# A minibinder on the strands of a DUF5004 protein

The starting design was a 76-residue minibinder that laid its N-terminal loop, three short strands and first helix against the strands of its target, a DUF5004 domain-containing protein from Cytophagales. All structures, and every verdict on binding, were computed rather than measured.

Target sequence: MKNLIRRGPLGFLMFFCLVFGSCTEEEIIVRQQPQSNSPIVGEWTVTSITQEEVQTTYEDDVLVYENIITGYAYDLDYNMKFNSDATLEYWGVYSYSTTFSWGTYTNENIEFDQVGKWLHEGDRLAISDPEVVGVYQIDKITETELEIRLEQVKKGSSDGRVSEVHSIHEMKLIKK

Starting binder: MPKSFATSSIGGRPVFFAPNGKLVPISFDDRIELIMAVAKGDIEKAVEIVIKVLRQNYPPEEAEELAREVREEAAQ

Computed backbone of the complex, before any changes:
Amino acid sequence: MKNLIRRGPLGFLMFFCLVFGSCTEEEIIVRQQPQSNSPIVGEWTVTSITQEEVQTTYEDDVLVYENIITGYAYDLDYNMKFNSDATLEYWGVYSYSTTFSWGTYTNENIEFDQVGKWLHEGDRLAISDPEVVGVYQIDKITETELEIRLEQVKKGSSDGRVSEVHSIHEMKLIKK
Amino acid sequence: MPKSFATSSIGGRPVFFAPNGKLVPISFDDRIELIMAVAKGDIEKAVEIVIKVLRQNYPPEEAEELAREVREEAAQ
């Protein structure tokens, strides 16, 4: 029990501060929920990362631009550690190939070392780090296998034009 | 198509492909504006957006060198 040792005389002052609204910002931190019962707890190696994306622009409801993008990671040394306290550590190196309608580009030896948070609830896995939040659909989960999929749709409009990005990202993981 | 007008998301993070071979973060709004500029063939606007993002991500001297490369690439 971590406590709320604030039940003594100082507890009145802390309760007062919480009531007047500082709770909103600190509620996010305090409400982070342990994940000790999730089968996702543990260390995993990522064996597959793929994407499909469609970029479209409509002008007055007529499609005037379309770009279909595919991508995949290779030479993966990609590690994810899902801790029971709902923290996530992920690190490693991978290379990535992205194919646009007009050509293919590669980025080799992308190094990363990051920390984030995670929440497993039902068939969903929320992952956040300081820059990005995504809610993945869990397509497969066993004691040793995890397959997750993030679908994102983003739109913007200006001057009678609407551009849309529809992305699907998939990851496959095997427990170490 | 200039490499610097290519934008995608990798690992769920929106990026574009800088002339120095690195992936550069780009905001959702800037990415949509870039896609829209490319869609209507507005090369000057596409260059403007890419240079703006480069200036946000690199020290001034390096950003201007990269900006020159973007302009040269777009002029071909």

Binder Ala6 and Phe17 rested on an aromatic patch around target Phe100 and Tyr105, while binder Arg13 paired with target Asp129 and Glu131. The helix lay across the target from Lys154 to Tyr65 and Arg161.

## The binder's strands and their flanks

Let's start with A6M+R13Y, which was predicted to hurt binding. Met6 kept alanine's contacts with target Phe100 and Tyr105 and added Trp102. Arg13 had made salt bridges to target Asp129 and Glu131 and a hydrogen bond to Gln114, whereas tyrosine only leaned on target Phe12 and Val132. Removing a positive charge from this acidic patch was a plausible cost, but the mutant did not separate the two changes.

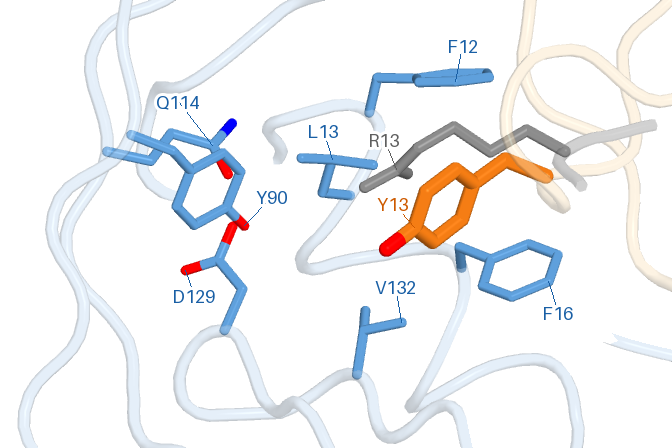
R13Y near target Gln114, Asp129 and Val132, with the old side chain in gray, the new one in orange and target residues in blue. Dashes in these pictures mark polar contacts in a single prediction; the text counts only contacts that most of the models share.

F17S+L23V gave what was computed to be a poorer binder than the start. Phe17 had covered target Thr98, Phe100 and Tyr105, but serine only grazed Asn107. Val23 still touched target Asn107, as leucine had, and binder Ser8 lost its hydrogen bond to target Gln51. The missing ring seemed the likelier problem, although the valine could have contributed.

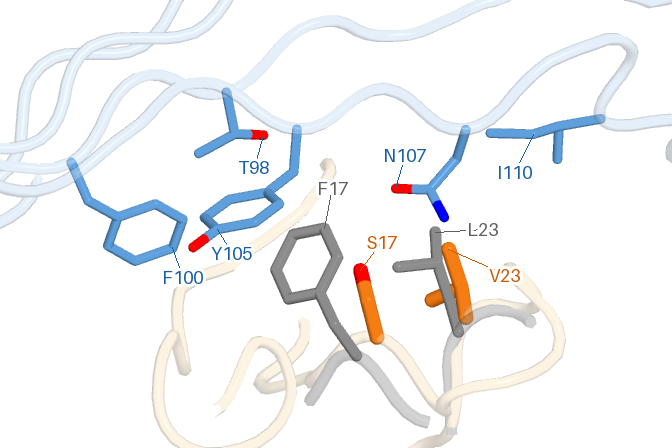
F17S+L23V with target Thr98, Phe100, Tyr105 and Asn107.

What was modeled next was M36F, and it appeared to impair binding severely. The helix's Met36 had lain along target Ser157, Ser158, Arg161 and Ser163. With phenylalanine there was no reliable placement to read contacts from. Perhaps a rigid ring could not follow this polar surface as the flexible methionine did.

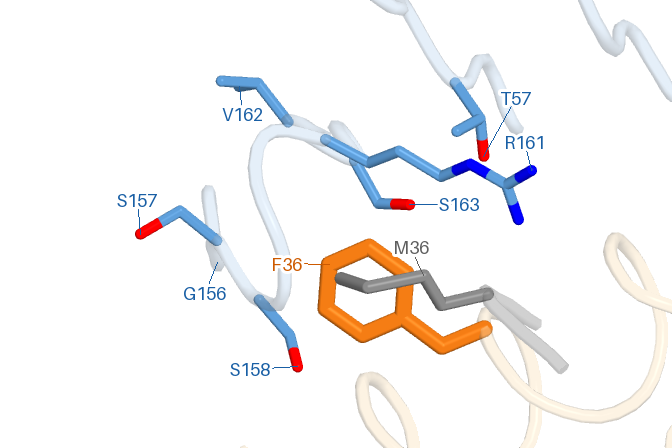
M36F with target Ser157, Ser158, Arg161 and Ser163.

## From the N-terminal loop to the first turn

Now take K3Q, which weakened predicted binding. Lysine and glutamine both rested against target Tyr105, so the contacts did not explain the difference. A positive charge might suit this generally acidic target, but that was conjecture.

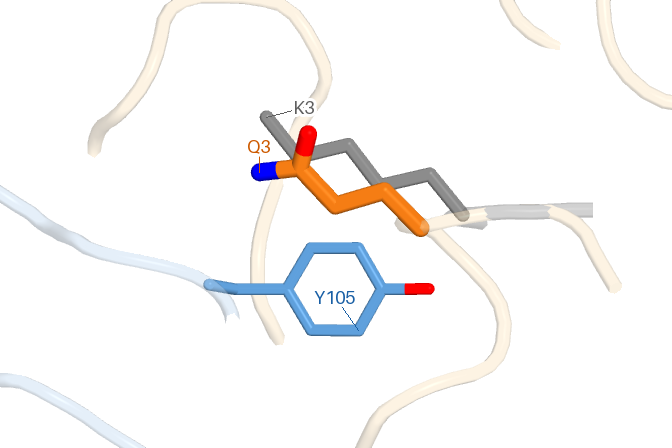
K3Q beside target Tyr105.

A6N, in the same loop, was predicted to be a poorer binder than the start. Asparagine retained alanine's contacts with target Phe100 and Tyr105, reached Trp102, and hydrogen-bonded to both Trp102 and Tyr105. Those bonds may not have repaid the cost of stripping water from an amide and fitting it among aromatic rings.

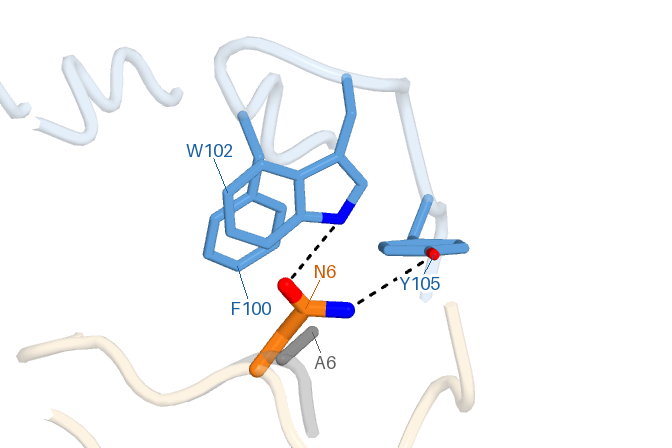
A6N among target Phe100, Trp102 and Tyr105.

When I10E was modeled in the first strand, binding appeared to fall sharply. Both side chains lay against target Tyr96, so the contact survived while its chemistry changed. Isoleucine offered the ring a hydrocarbon surface, whereas glutamate probably brought a partly buried charge with no partner.

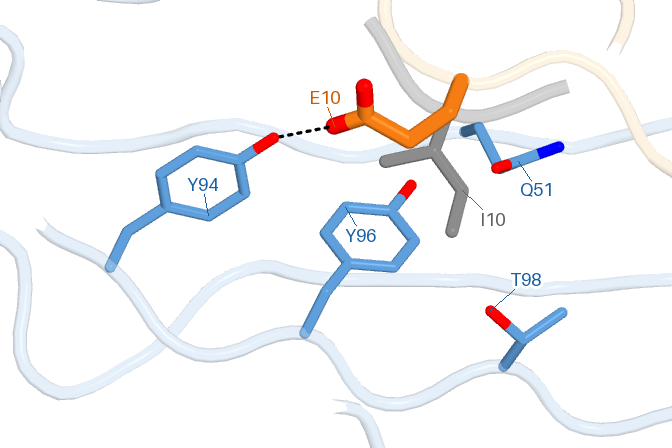
I10E with target Tyr94 and Tyr96.

Let's talk about G12T, which was computed to hurt binding. Gly12, in the turn after the first strand, had only brushed target Val132, Gln152 and His169. Threonine made firmer contact, with target Val132 and Leu150. The turn may have needed a backbone shape that comes easily to glycine and strains a branched residue.

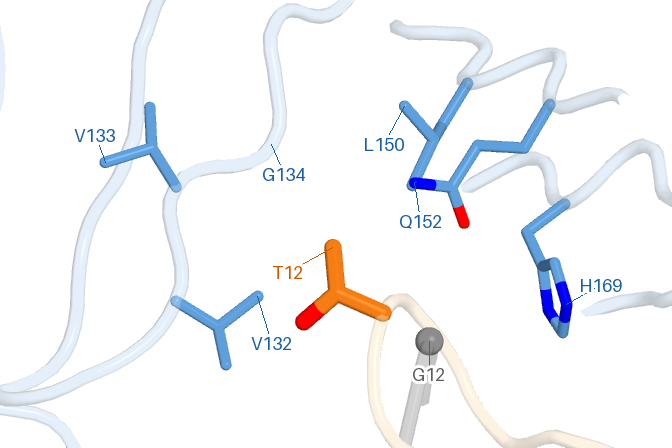
G12T near target Val132, Leu150, Gln152 and His169.

## The helices and the N-terminal segment

I32L in the first helix was predicted to be a better binder than the start. Isoleucine had touched target Lys155, Gly156, Ser163 and Val165, while leucine settled on Lys154, Lys155 and Ser163. Farther away, binder Ser8 gained a hydrogen bond to target Glu53. Binder Lys3 replaced Met1 against target Trp102 and traded its packing on Tyr105 for a backbone hydrogen bond. Moving the side chain's branch outward may have seated the binder more comfortably. This mutant became the best design so far, and Leu32 was carried forward.

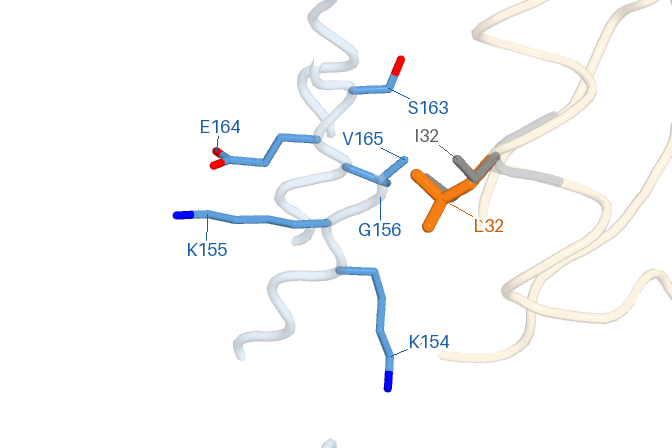
I32L with target Lys154, Lys155, Gly156, Ser163 and Val165.

A6G was modeled on that background and appeared to impair binding greatly. Ala6 had been nestled against target Phe100, Trp102 and Tyr105, but glycine scarcely reached the first two. The binder shifted, and the hydrogen bonds newly made by its Lys3 and Ser8 disappeared. Together with the methionine and asparagine mutants, this suggested that a methyl group was about the size the site accepted. Glycine may also have loosened the loop.

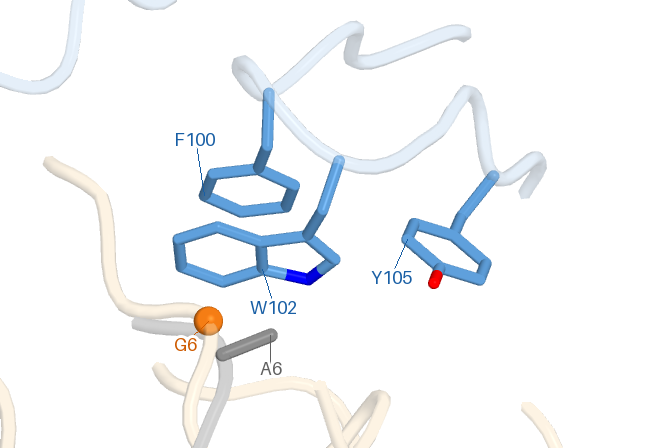
A6G among target Phe100, Trp102 and Tyr105.

Consider S8D+I35V, which hurt predicted binding badly. Ser8 had hydrogen-bonded to target Gln51 and Glu53. Aspartate bonded to target Tyr96 and Thr98 instead and put its negative charge near Glu53. In the helix, Val35 kept isoleucine's contact with target Gln55 but lost Tyr65. The binder moved, and its Lys3 and Thr7 lost backbone hydrogen bonds to the target. Repulsion, poorer packing or both could have been responsible.

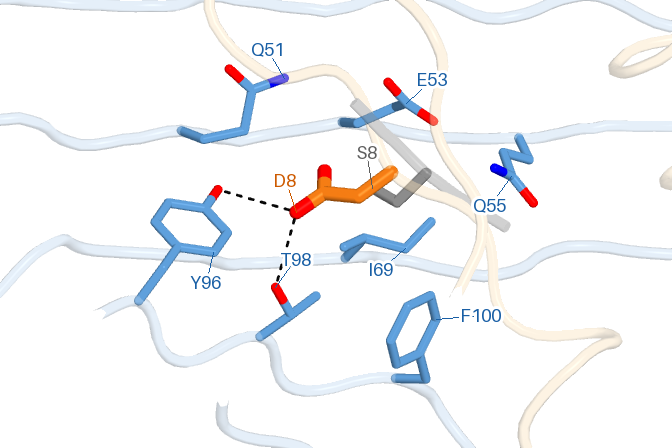
S8D with target Gln51, Glu53, Tyr96 and Thr98.

N57Q in the second helix was computed to be a far poorer binder than the best design so far. Neither residue touched the target consistently, yet the binder shifted, losing the hydrogen bonds from its Lys3 to target Tyr105 and its Ser8 to target Glu53. No direct contact explained this, and the effect may have passed through the binder's own fold.

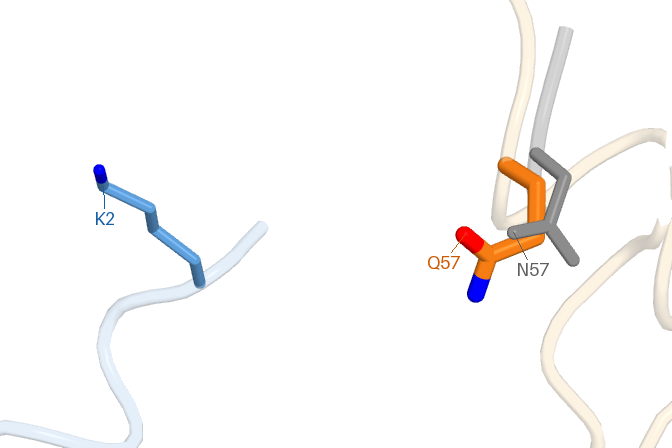
N57Q with target Lys2.

## The first helix and the neighboring strands

What was modeled here was P25R+M36D, and it appeared to enhance binding. Pro25, in the third strand, had had no lasting partner, but arginine formed a salt bridge with target Glu131, as did binder Arg13. Asp36 exchanged methionine's packing on target Ser157, Ser158 and Arg161 for a salt bridge to Arg161. The binder shifted and gave up the same Lys3 and Ser8 hydrogen bonds, so these were evidently dispensable. Both new charges complemented the target, though neither was tested alone. Both were carried forward with Leu32.

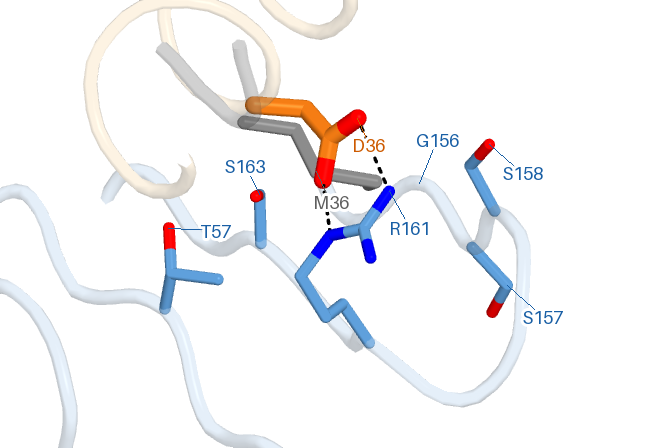
M36D with target Ser157, Ser158 and Arg161.

Let's turn to L32R, which was predicted to hurt binding severely. Leucine had lain on target Lys154, Lys155 and Ser163, whereas arginine touched only Gly156. Binder Thr7, Phe17 and Arg31 also lost their respective contacts with target Gln55, Thr98 and Val165. The lysines' hydrocarbon stems probably suited leucine or isoleucine, while their charged tips disfavored arginine.

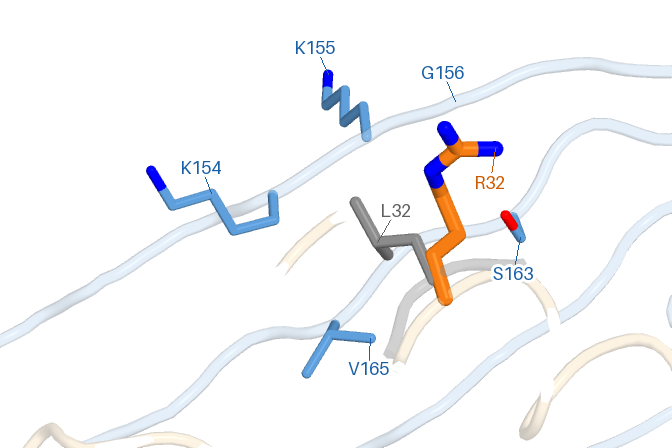
L32R near target Lys154, Lys155, Gly156 and Ser163.

F17T+D36K gave a much poorer predicted binder than the best design so far. Thr17 hydrogen-bonded to target Asn107 but abandoned the ring's contacts with Thr98, Phe100 and Tyr105. Lys36 bonded to target Ser158 and touched Ser163, but the salt bridge to Arg161 was gone. Other losses included binder Arg13's bridge to target Glu131. Either uncovering the aromatic patch or reversing the charge could have done the harm.

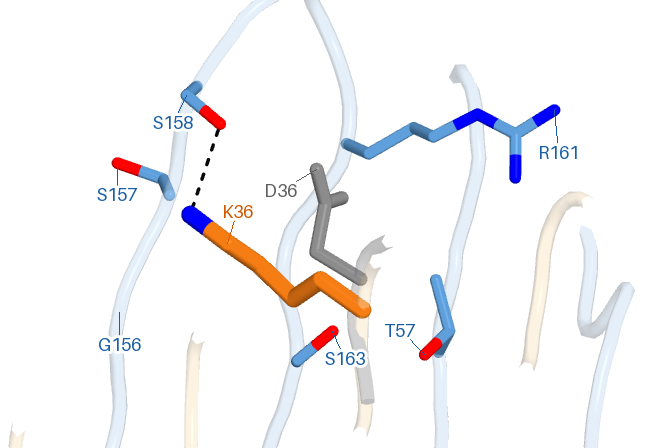
D36K with target Ser158, Arg161 and Ser163.

When F28Y was modeled in the first helix, it appeared to leave binding about the same. The ring stayed on target Lys154, the new hydroxyl bonded to target Gln152, and binder Arg25 added packing against target Glu131. The hydrogen bond may simply have replaced one to water. Phe28 was retained.

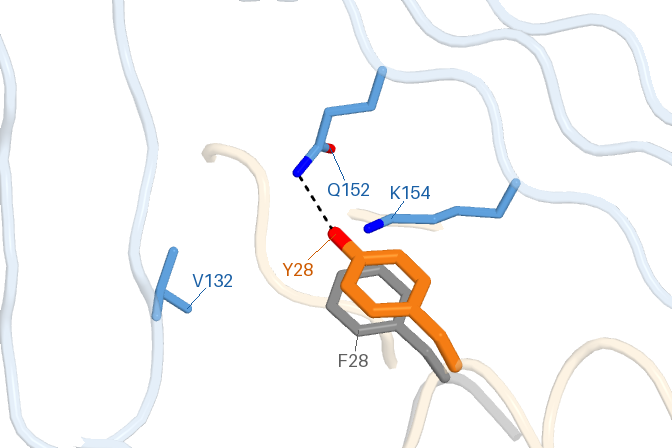
F28Y beside target Gln152 and Lys154.

Let's talk about F16G+G41K, which was predicted to help binding. Position 16 lay in the second strand and position 41 in the loop after the first helix, and neither held a steady target contact before or after. Binder Gly12 gained a backbone hydrogen bond to target Gln152, while binder Phe17 lost touch with target Asn107. An adjustment within the binder was possible, but the contacts could not assign the gain to either change. Both were kept.

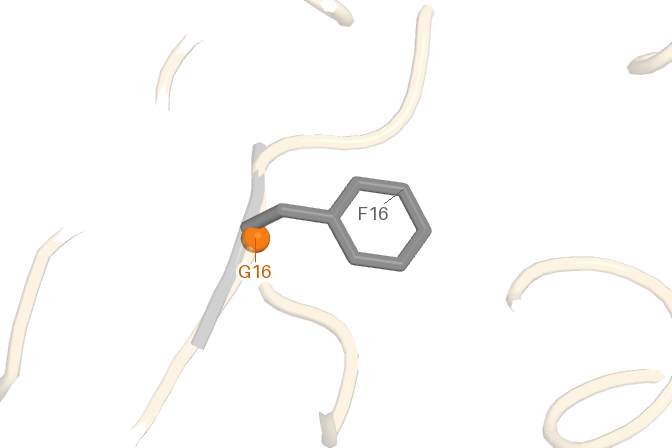
F16G, with no target residue close enough to be drawn.

## The whole interface

The best design overall carried F16G+P25R+I32L+M36D+G41K. It was predicted to bind far better than the start, with a confidently modeled interface.

Final binder: MPKSFATSSIGGRPVGFAPNGKLVRISFDDRLELIDAVAKKDIEKAVEIVIKVLRQNYPPEEAEELAREVREEAAQ

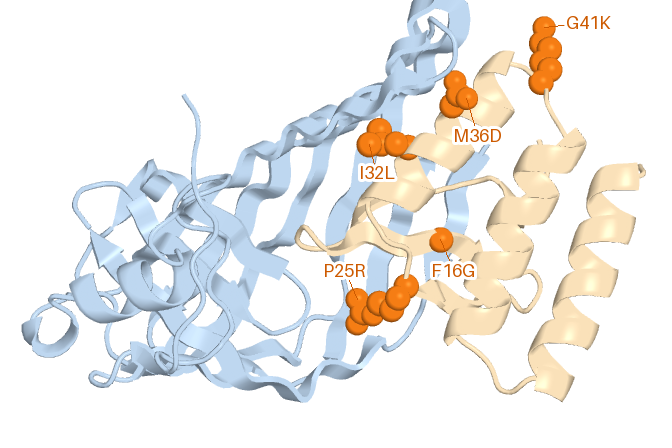
The final complex, with the target in pale blue, the binder in pale orange and side chains that differ from the start as orange spheres.

The predictions favored nonpolar side chains on the target's aromatic surface: a small alanine at binder position 6, isoleucine at 10 and probably phenylalanine at 17. In the helix, they preferred leucine at 32 against the target's lysines and accepted either phenylalanine or tyrosine at 28. Glycine at 12, lysine at 3 and asparagine at 57 were worth keeping, although the last had no steady target contact.

On the evidence of paired changes, they also favored binder arginines at 13 and 25 facing the target's Asp129 and Glu131 patch, aspartate at 36 facing target Arg161, neutral serine at 8 beside target Glu53, and isoleucine at 35 reaching target Tyr65. They argued against an acid at binder position 10, arginine at 32, a bulky ring at 36, and trading a good nonpolar fit for extra hydrogen bonds.